Tuning a minibinder against a PRC-barrel protein

The starting design is a 65-residue minibinder that lays its strands against a PRC-barrel domain-containing protein from a Chloroflexota bacterium. All structures and binding outcomes here are computer predictions, not measurements.

Target sequence, possibly one domain of the protein: MVGDRMFEDETSVAWRAMPRHAPVVGADGAEIGTAETLLADDDEDIFHGIVLKRKPGGEKVEIPARRITRITTRRVVTDLGPSDAQALPAYKEK

Starting binder: SEELLKKAEEFMKENKVKDPEIKFLYLEEKIFYVEIAFKRFNEKKGEYRTYYARIFDGGFWIYRN

Computed backbone of the complex, before any changes:
Amino acid sequence: MVGDRMFEDETSVAWRAMPRHAPVVGADGAEIGTAETLLADDDEDIFHGIVLKRKPGGEKVEIPARRITRITTRRVVTDLGPSDAQALPAYKEK
Amino acid sequence: SEELLKKAEEFMKENKVKDPEIKFLYLEEKIFYVEIAFKRFNEKKGEYRTYYARIFDGGFWIYRN
């Protein structure tokens, strides 16, 4: 709620237009990392989420679409609190 | 707002959505987006599945749980 107000002047975009390496912020507006990869099904047009590269440390974790409140031309906004951000599942690359 | 409701109606018409559950998500004094829960037959799985469309000024996205 408060985090969305802090970015209300930014333009919302669909997930295909997510900025490359977009900053990802939690519910309090603090940056928790960068968006490295879209997780989506283009054939069915389904957004599954993103891969977050944590700041600091660089660990790659998954953020499910339901926790992403907005994607703007400048960033990805989530509803994750600090403990939620710590509990994200690791992303396994193939 | 009236513009988001119109976009939601267009989405439902274009996507032949039946029996939707509609949720409005407010931020302070304005509607930020509309979320529609609906069922769609998934031909690969041979069953109806629940999907969620989140509709905003710049477009929409669909997600599943």

On the binder's fourth strand, W61 lies among target W15, F47, I68, R70 and I71, while I62 makes a backbone-to-backbone hydrogen bond with target F47. The third strand adds contacts through binder Y51, R54 and F56. Each step mutates the running best, and mutated positions always belong to the binder. Mutations carry forward only when the variant ranks higher.

Problem 1. What follows from F to S at position 56 with Y to P at position 63?

Solution. The pair is predicted to impair binding. F56 rested on target S12 and V13, and Y63 on target A65 and R66, but the variant cannot be placed reliably. Losing either ring could matter, as could putting proline in a strand.

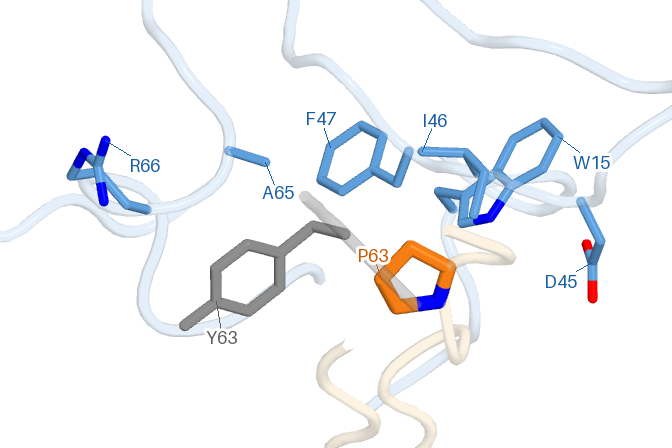
Y to P at position 63, overlaid on the earlier pose near target A65 and R66, with the old side chain gray, the new orange and the target blue. These views use one predicted model apiece and draw its polar contacts as dashes; the text goes by what most predictions agree on, which may be fewer bonds.

Problem 2. How does F to A at position 56 fare with N to S at position 65?

Solution. It ranks lower, and its position on the target is uncertain. N65 only grazed target R66, so removing the ring beside target S12 and V13 is the likelier cause, though neither mutation is isolated.

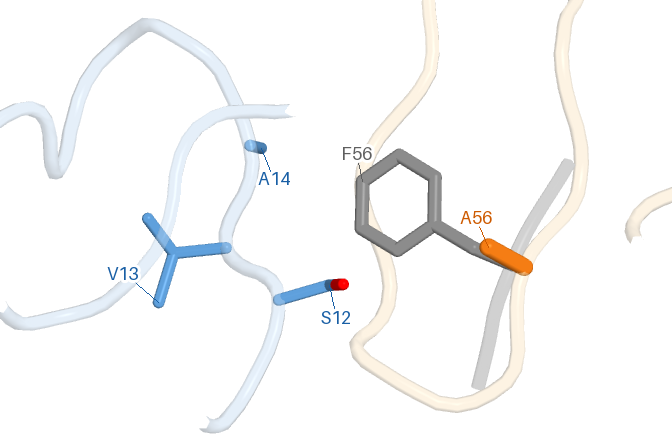
F to A at position 56, overlaid on the earlier pose near target S12 and V13.

Problem 3. What does G to V at position 59 do?

Solution. It is predicted to improve binding and joins the running best. Glycine made no lasting contact, whereas valine rests against target S12 and V13. Valine suits strands and probably fills space that glycine left empty. Binder D57 also gains a hydrogen bond to target S12, and binder F56 meets target R70.

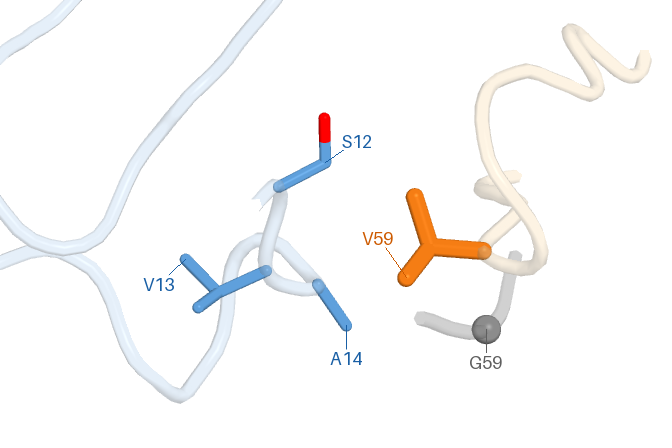
G to V at position 59, beside target S12, V13 and A14.

Problem 4. What about F to Y at position 56?

Solution. The mutation is predicted to be harmless. Either ring lies against target R70, and the added hydroxyl finds no hydrogen-bond partner on the target.

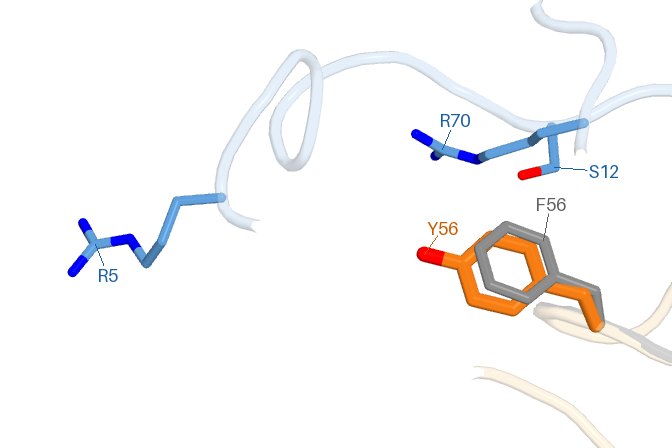
F to Y at position 56, near target S12 and R70.

Problem 5. What comes of E to F at position 28 with I to T at position 62?

Solution. The variant ranks worse. E28 touched target V2, while I62 covered target I46 and bonded to target F47. No dependable arrangement emerges afterward. The smaller, polar threonine may cover I46 poorly, but either mutation could be responsible.

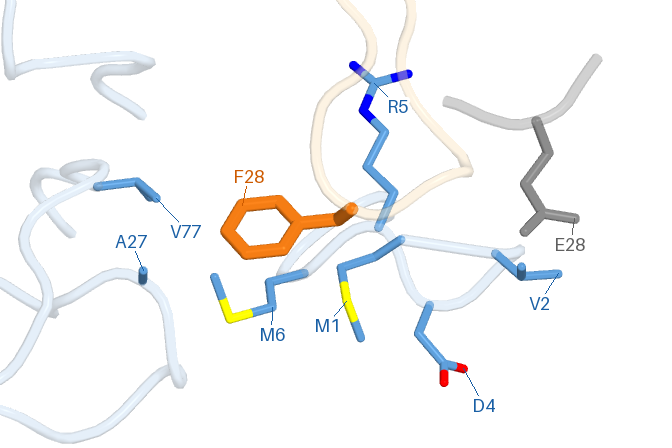
E to F at position 28, overlaid on the earlier pose near target V2 and R5.

Problem 6. How do K to E at position 44 and F to R at position 56 fare?

Solution. They are predicted to be tolerated. Position 44 loses a glancing contact with target E44. R56 hydrogen-bonds to the backbone of target T69 but brings positive charge against target R70, effects that may cancel.

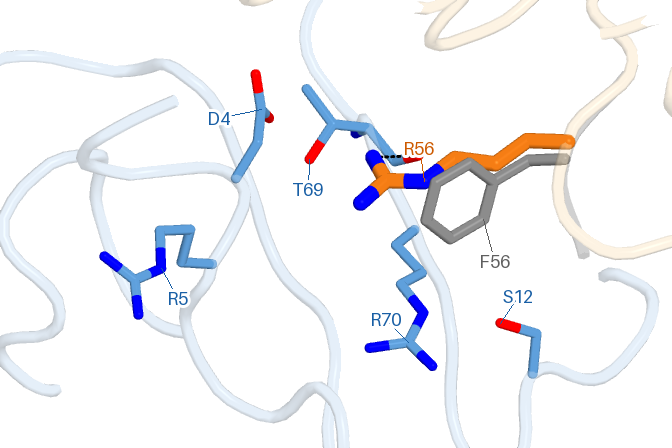
F to R at position 56, near target T69 and R70.

Problem 7. What follows from F to Q at position 56 with W to I at position 61?

Solution. The pair is predicted to be severely damaging, and no reliable placement is found. It removes both the ring against target R70 and the ring among target W15, F47 and I68. Isoleucine, though hydrophobic, may be too small for that patch.

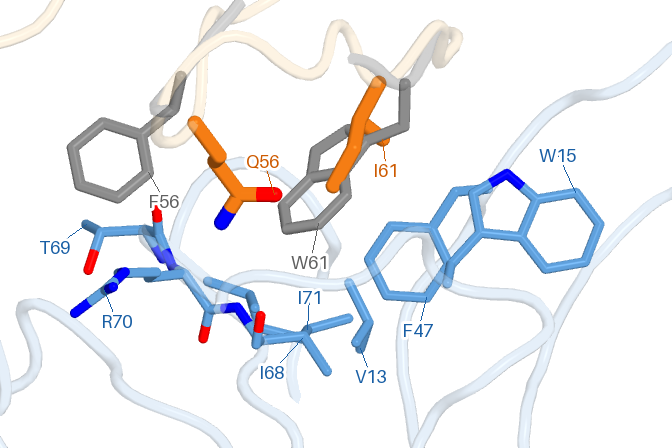
W to I at position 61 and F to Q at position 56, near target W15, F47 and R70.

Problem 8. What about K to L at position 30 with V to P at position 59?

Solution. The ranking hardly moves. L30 reaches target E8, and P59 keeps valine's partners while adding target A14. Binder D57, however, loses its hydrogen bond to target S12 and salt bridge to target R70, perhaps offsetting the new packing.

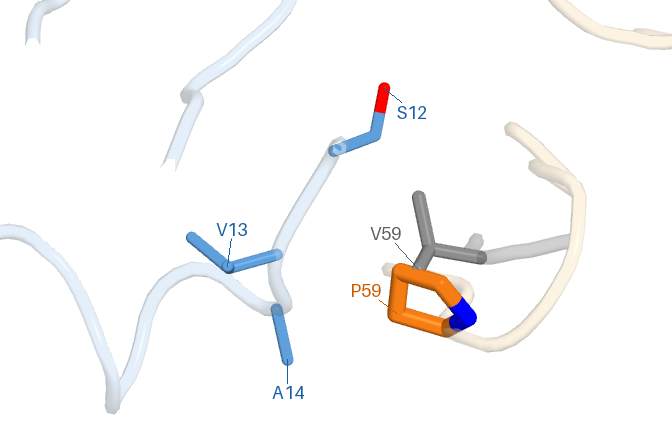
V to P at position 59, beside target S12, V13 and A14.

Problem 9. What does L to V at position 27 do?

Solution. It is predicted to be neutral. On the first strand, valine touches target D4 where leucine had no regular partner, but a nonpolar group beside aspartate probably offers little.

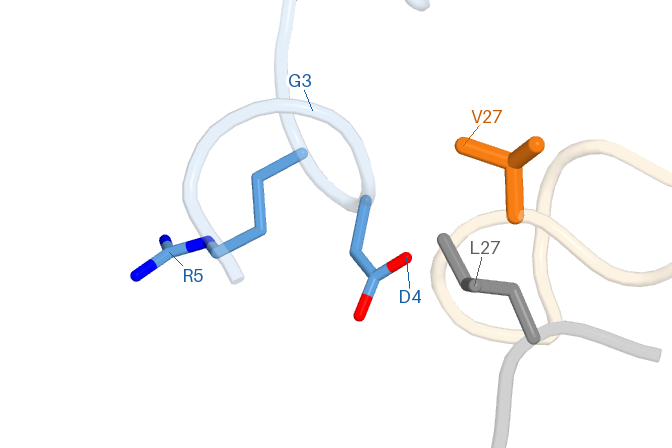
L to V at position 27 near target D4, with the old binder overlaid on the new pose.

Problem 10. How does Y to W at position 51 fare with F to Y at position 56?

Solution. It ranks far worse, with no trustworthy pose. Y56 alone was harmless in step 4, which points to W51 or the combination. Tryptophan may be too bulky where Y51 lay against target I46.

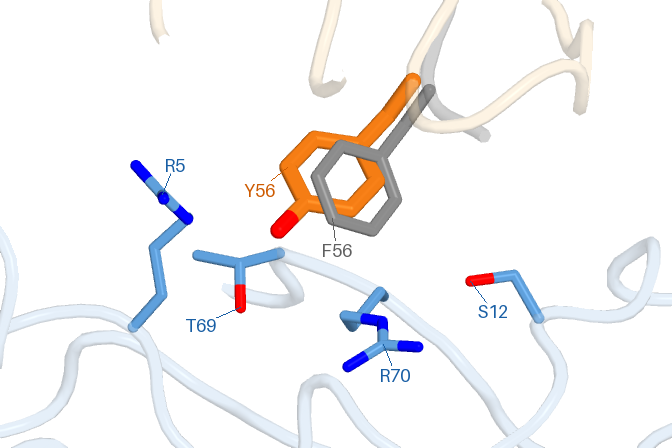
F to Y at position 56, near target T69 and R70.

Problem 11. What comes of F to Y at position 56 with W to F at position 61?

Solution. The pair is predicted to be advantageous, and both enter the running best. F61 keeps target W15, F47 and I68, trading R70 and I71 for A65. Y56 now hydrogen-bonds to the backbone of target V13. Since Y56 alone changed little, the smaller ring at 61 seems to matter, perhaps by letting tyrosine settle into place.

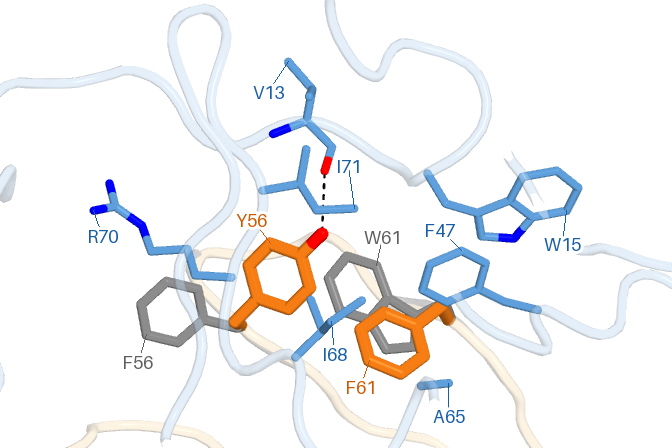
W to F at position 61 and F to Y at position 56, near target V13, W15 and F47.

Problem 12. What does R to K at position 54 do?

Solution. It ranks about level. Lysine, also long and positive, reproduces arginine's hydrogen bonds to the backbone of target R66 and I68.

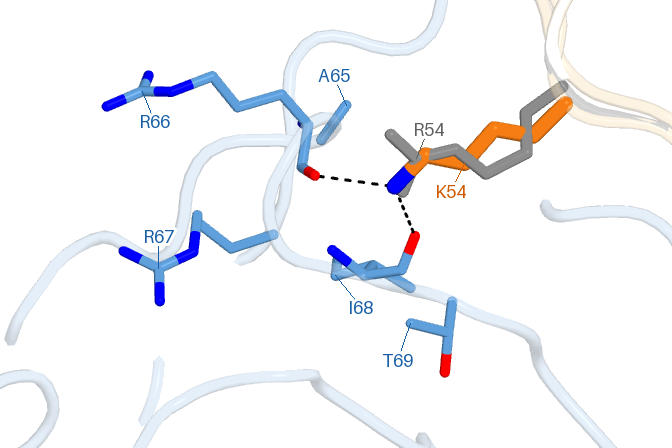
R to K at position 54, beside target R66 and I68.

Problem 13. What about R to F at position 64?

Solution. It is predicted to be harmful. This loop arginine only brushed target I46, whereas phenylalanine presses against target I46 and H48. Yet binder Y56 loses its bond to target V13, and binder F32 leaves target R5, suggesting that the added packing shifts the binder unfavorably.

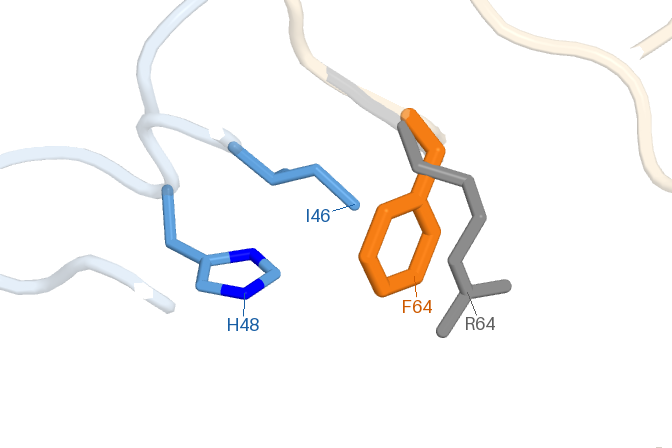
R to F at position 64, beside target I46 and H48.

Problem 14. What follows from F to D at position 32 with R to K at position 54?

Solution. The variant ranks far higher and becomes the running best. K54 keeps the same backbone bonds and was neutral alone, implicating D32, by itself or with K54. Like phenylalanine, aspartate lies against target R5, and its negative charge plausibly suits that neighbor better. Binder N42 also gains a hydrogen bond to target E44.

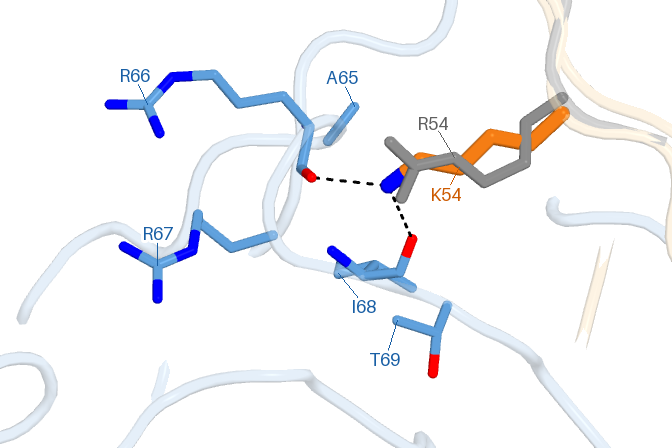
R to K at position 54, near target R66, I68 and T69.

Problem 15. How does Y to R at position 26 fare?

Solution. It is predicted to impair binding greatly. Tyrosine had no consistent target contact, and arginine merely skims target V2. Binder N42 loses its bond to target E44, but the contacts hardly explain so large a drop. Y26 may support the binder's fold.

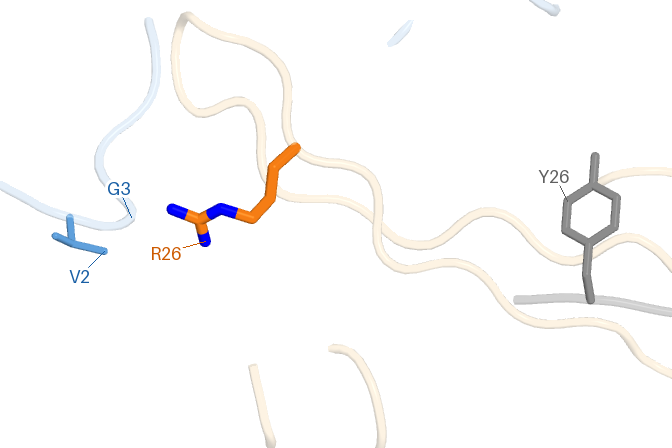
Y to R at position 26 near target V2, with the old binder overlaid on the new pose.

Problem 16. What comes of I to L at position 31 with R to F at position 64?

Solution. The pair ranks much lower. Either residue at 31 just grazes target D4. F64 again meets target I46 and H48, while binder Y56 loses packing against target V13 and I71. This echoes step 13, although L31 may contribute.

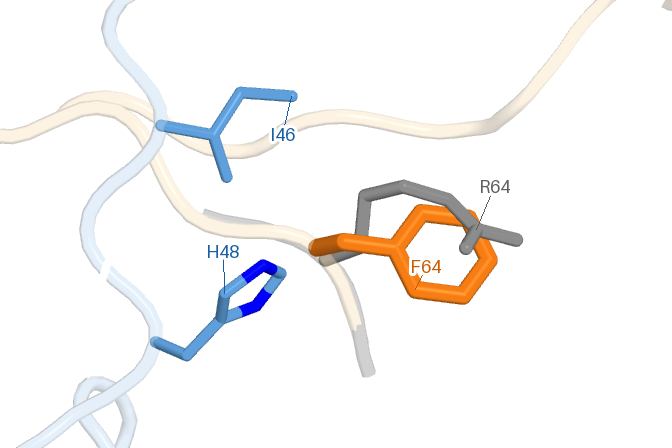
R to F at position 64, near target I46 and H48.

Problem 17. What about N to D at position 42 with K to D at position 44?

Solution. Together they are predicted to be damaging. The hydrogen bond from N42 to target E44 disappears, as does the salt bridge from K44 to target D43. Binder D44 now sits near target E44, so charge repulsion is a likely factor.

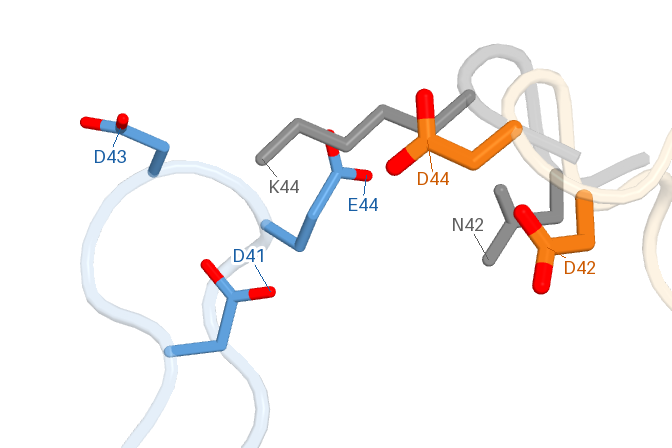
K to D at position 44 and N to D at position 42, near target D43 and E44.

Problem 18. What does Y to E at position 33 do?

Solution. It ranks far worse. The loop tyrosine leaned on target T69, while glutamate finds no stable partner. Binder D32 also loses target R5, and binder Y56 loses target V13, so the ring may brace neighboring contacts.

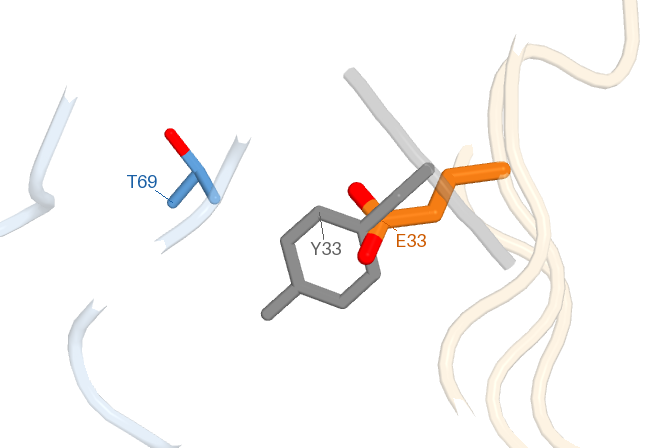
Y to E at position 33, beside target T69.

Problem 19. How do E to D at position 9 and V to G at position 17 fare?

Solution. They are predicted to be harmless. Both lie in the binder's first helix and make no sustained target contact before or after, which probably explains the indifference.

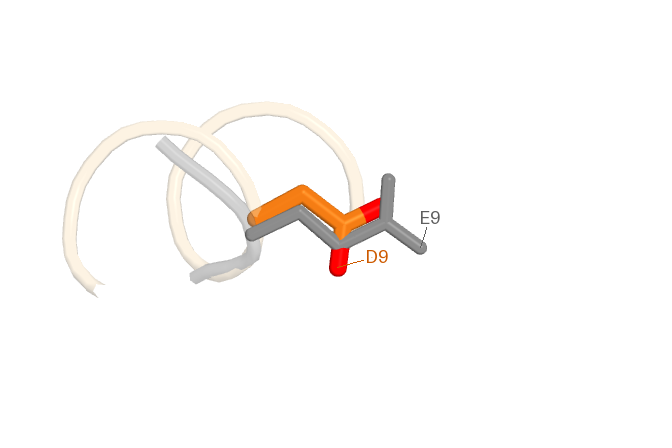
E to D at position 9, with no target residue close enough to show.

The overall best comes from step 14 and ranks far above the start. It carries D32, K54, Y56, V59 and F61, and its interface is predicted with confidence.

Final binder: SEELLKKAEEFMKENKVKDPEIKFLYLEEKIDYVEIAFKRFNEKKGEYRTYYAKIYDGVFFIYRN

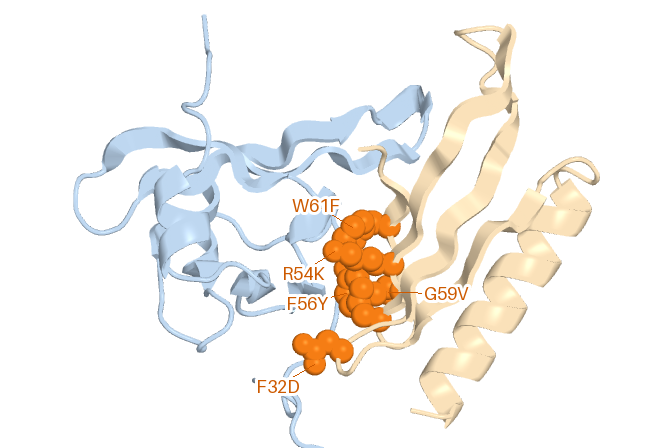
The final complex, with the target pale blue, the binder pale orange and side chains that differ from the start as orange spheres.

The predictions favor a binder strand that bonds to the backbone of target F47 and presents fitted hydrophobic side chains: V59 against target S12 and V13, F61 among target W15, F47 and I68, I62 on target I46, and Y63 on target A65 and R66. Alongside, they favor binder Y51 on target I46, lysine or arginine at 54 for backbone hydrogen bonds, and Y56 when paired with F61.

Around this core, they favor complementary polar groups: binder D32 near target R5, binder D57 near target R5 and R70, and binder N42 and K44 facing target E44 and D43. They also favor keeping binder Y26 and Y33, and avoiding paired acids at 42 and 44 or phenylalanine at 64. Tryptophan at 51, small residues at 56, isoleucine at 61, threonine at 62 and proline at 63 look risky too, though each appears only alongside another mutation.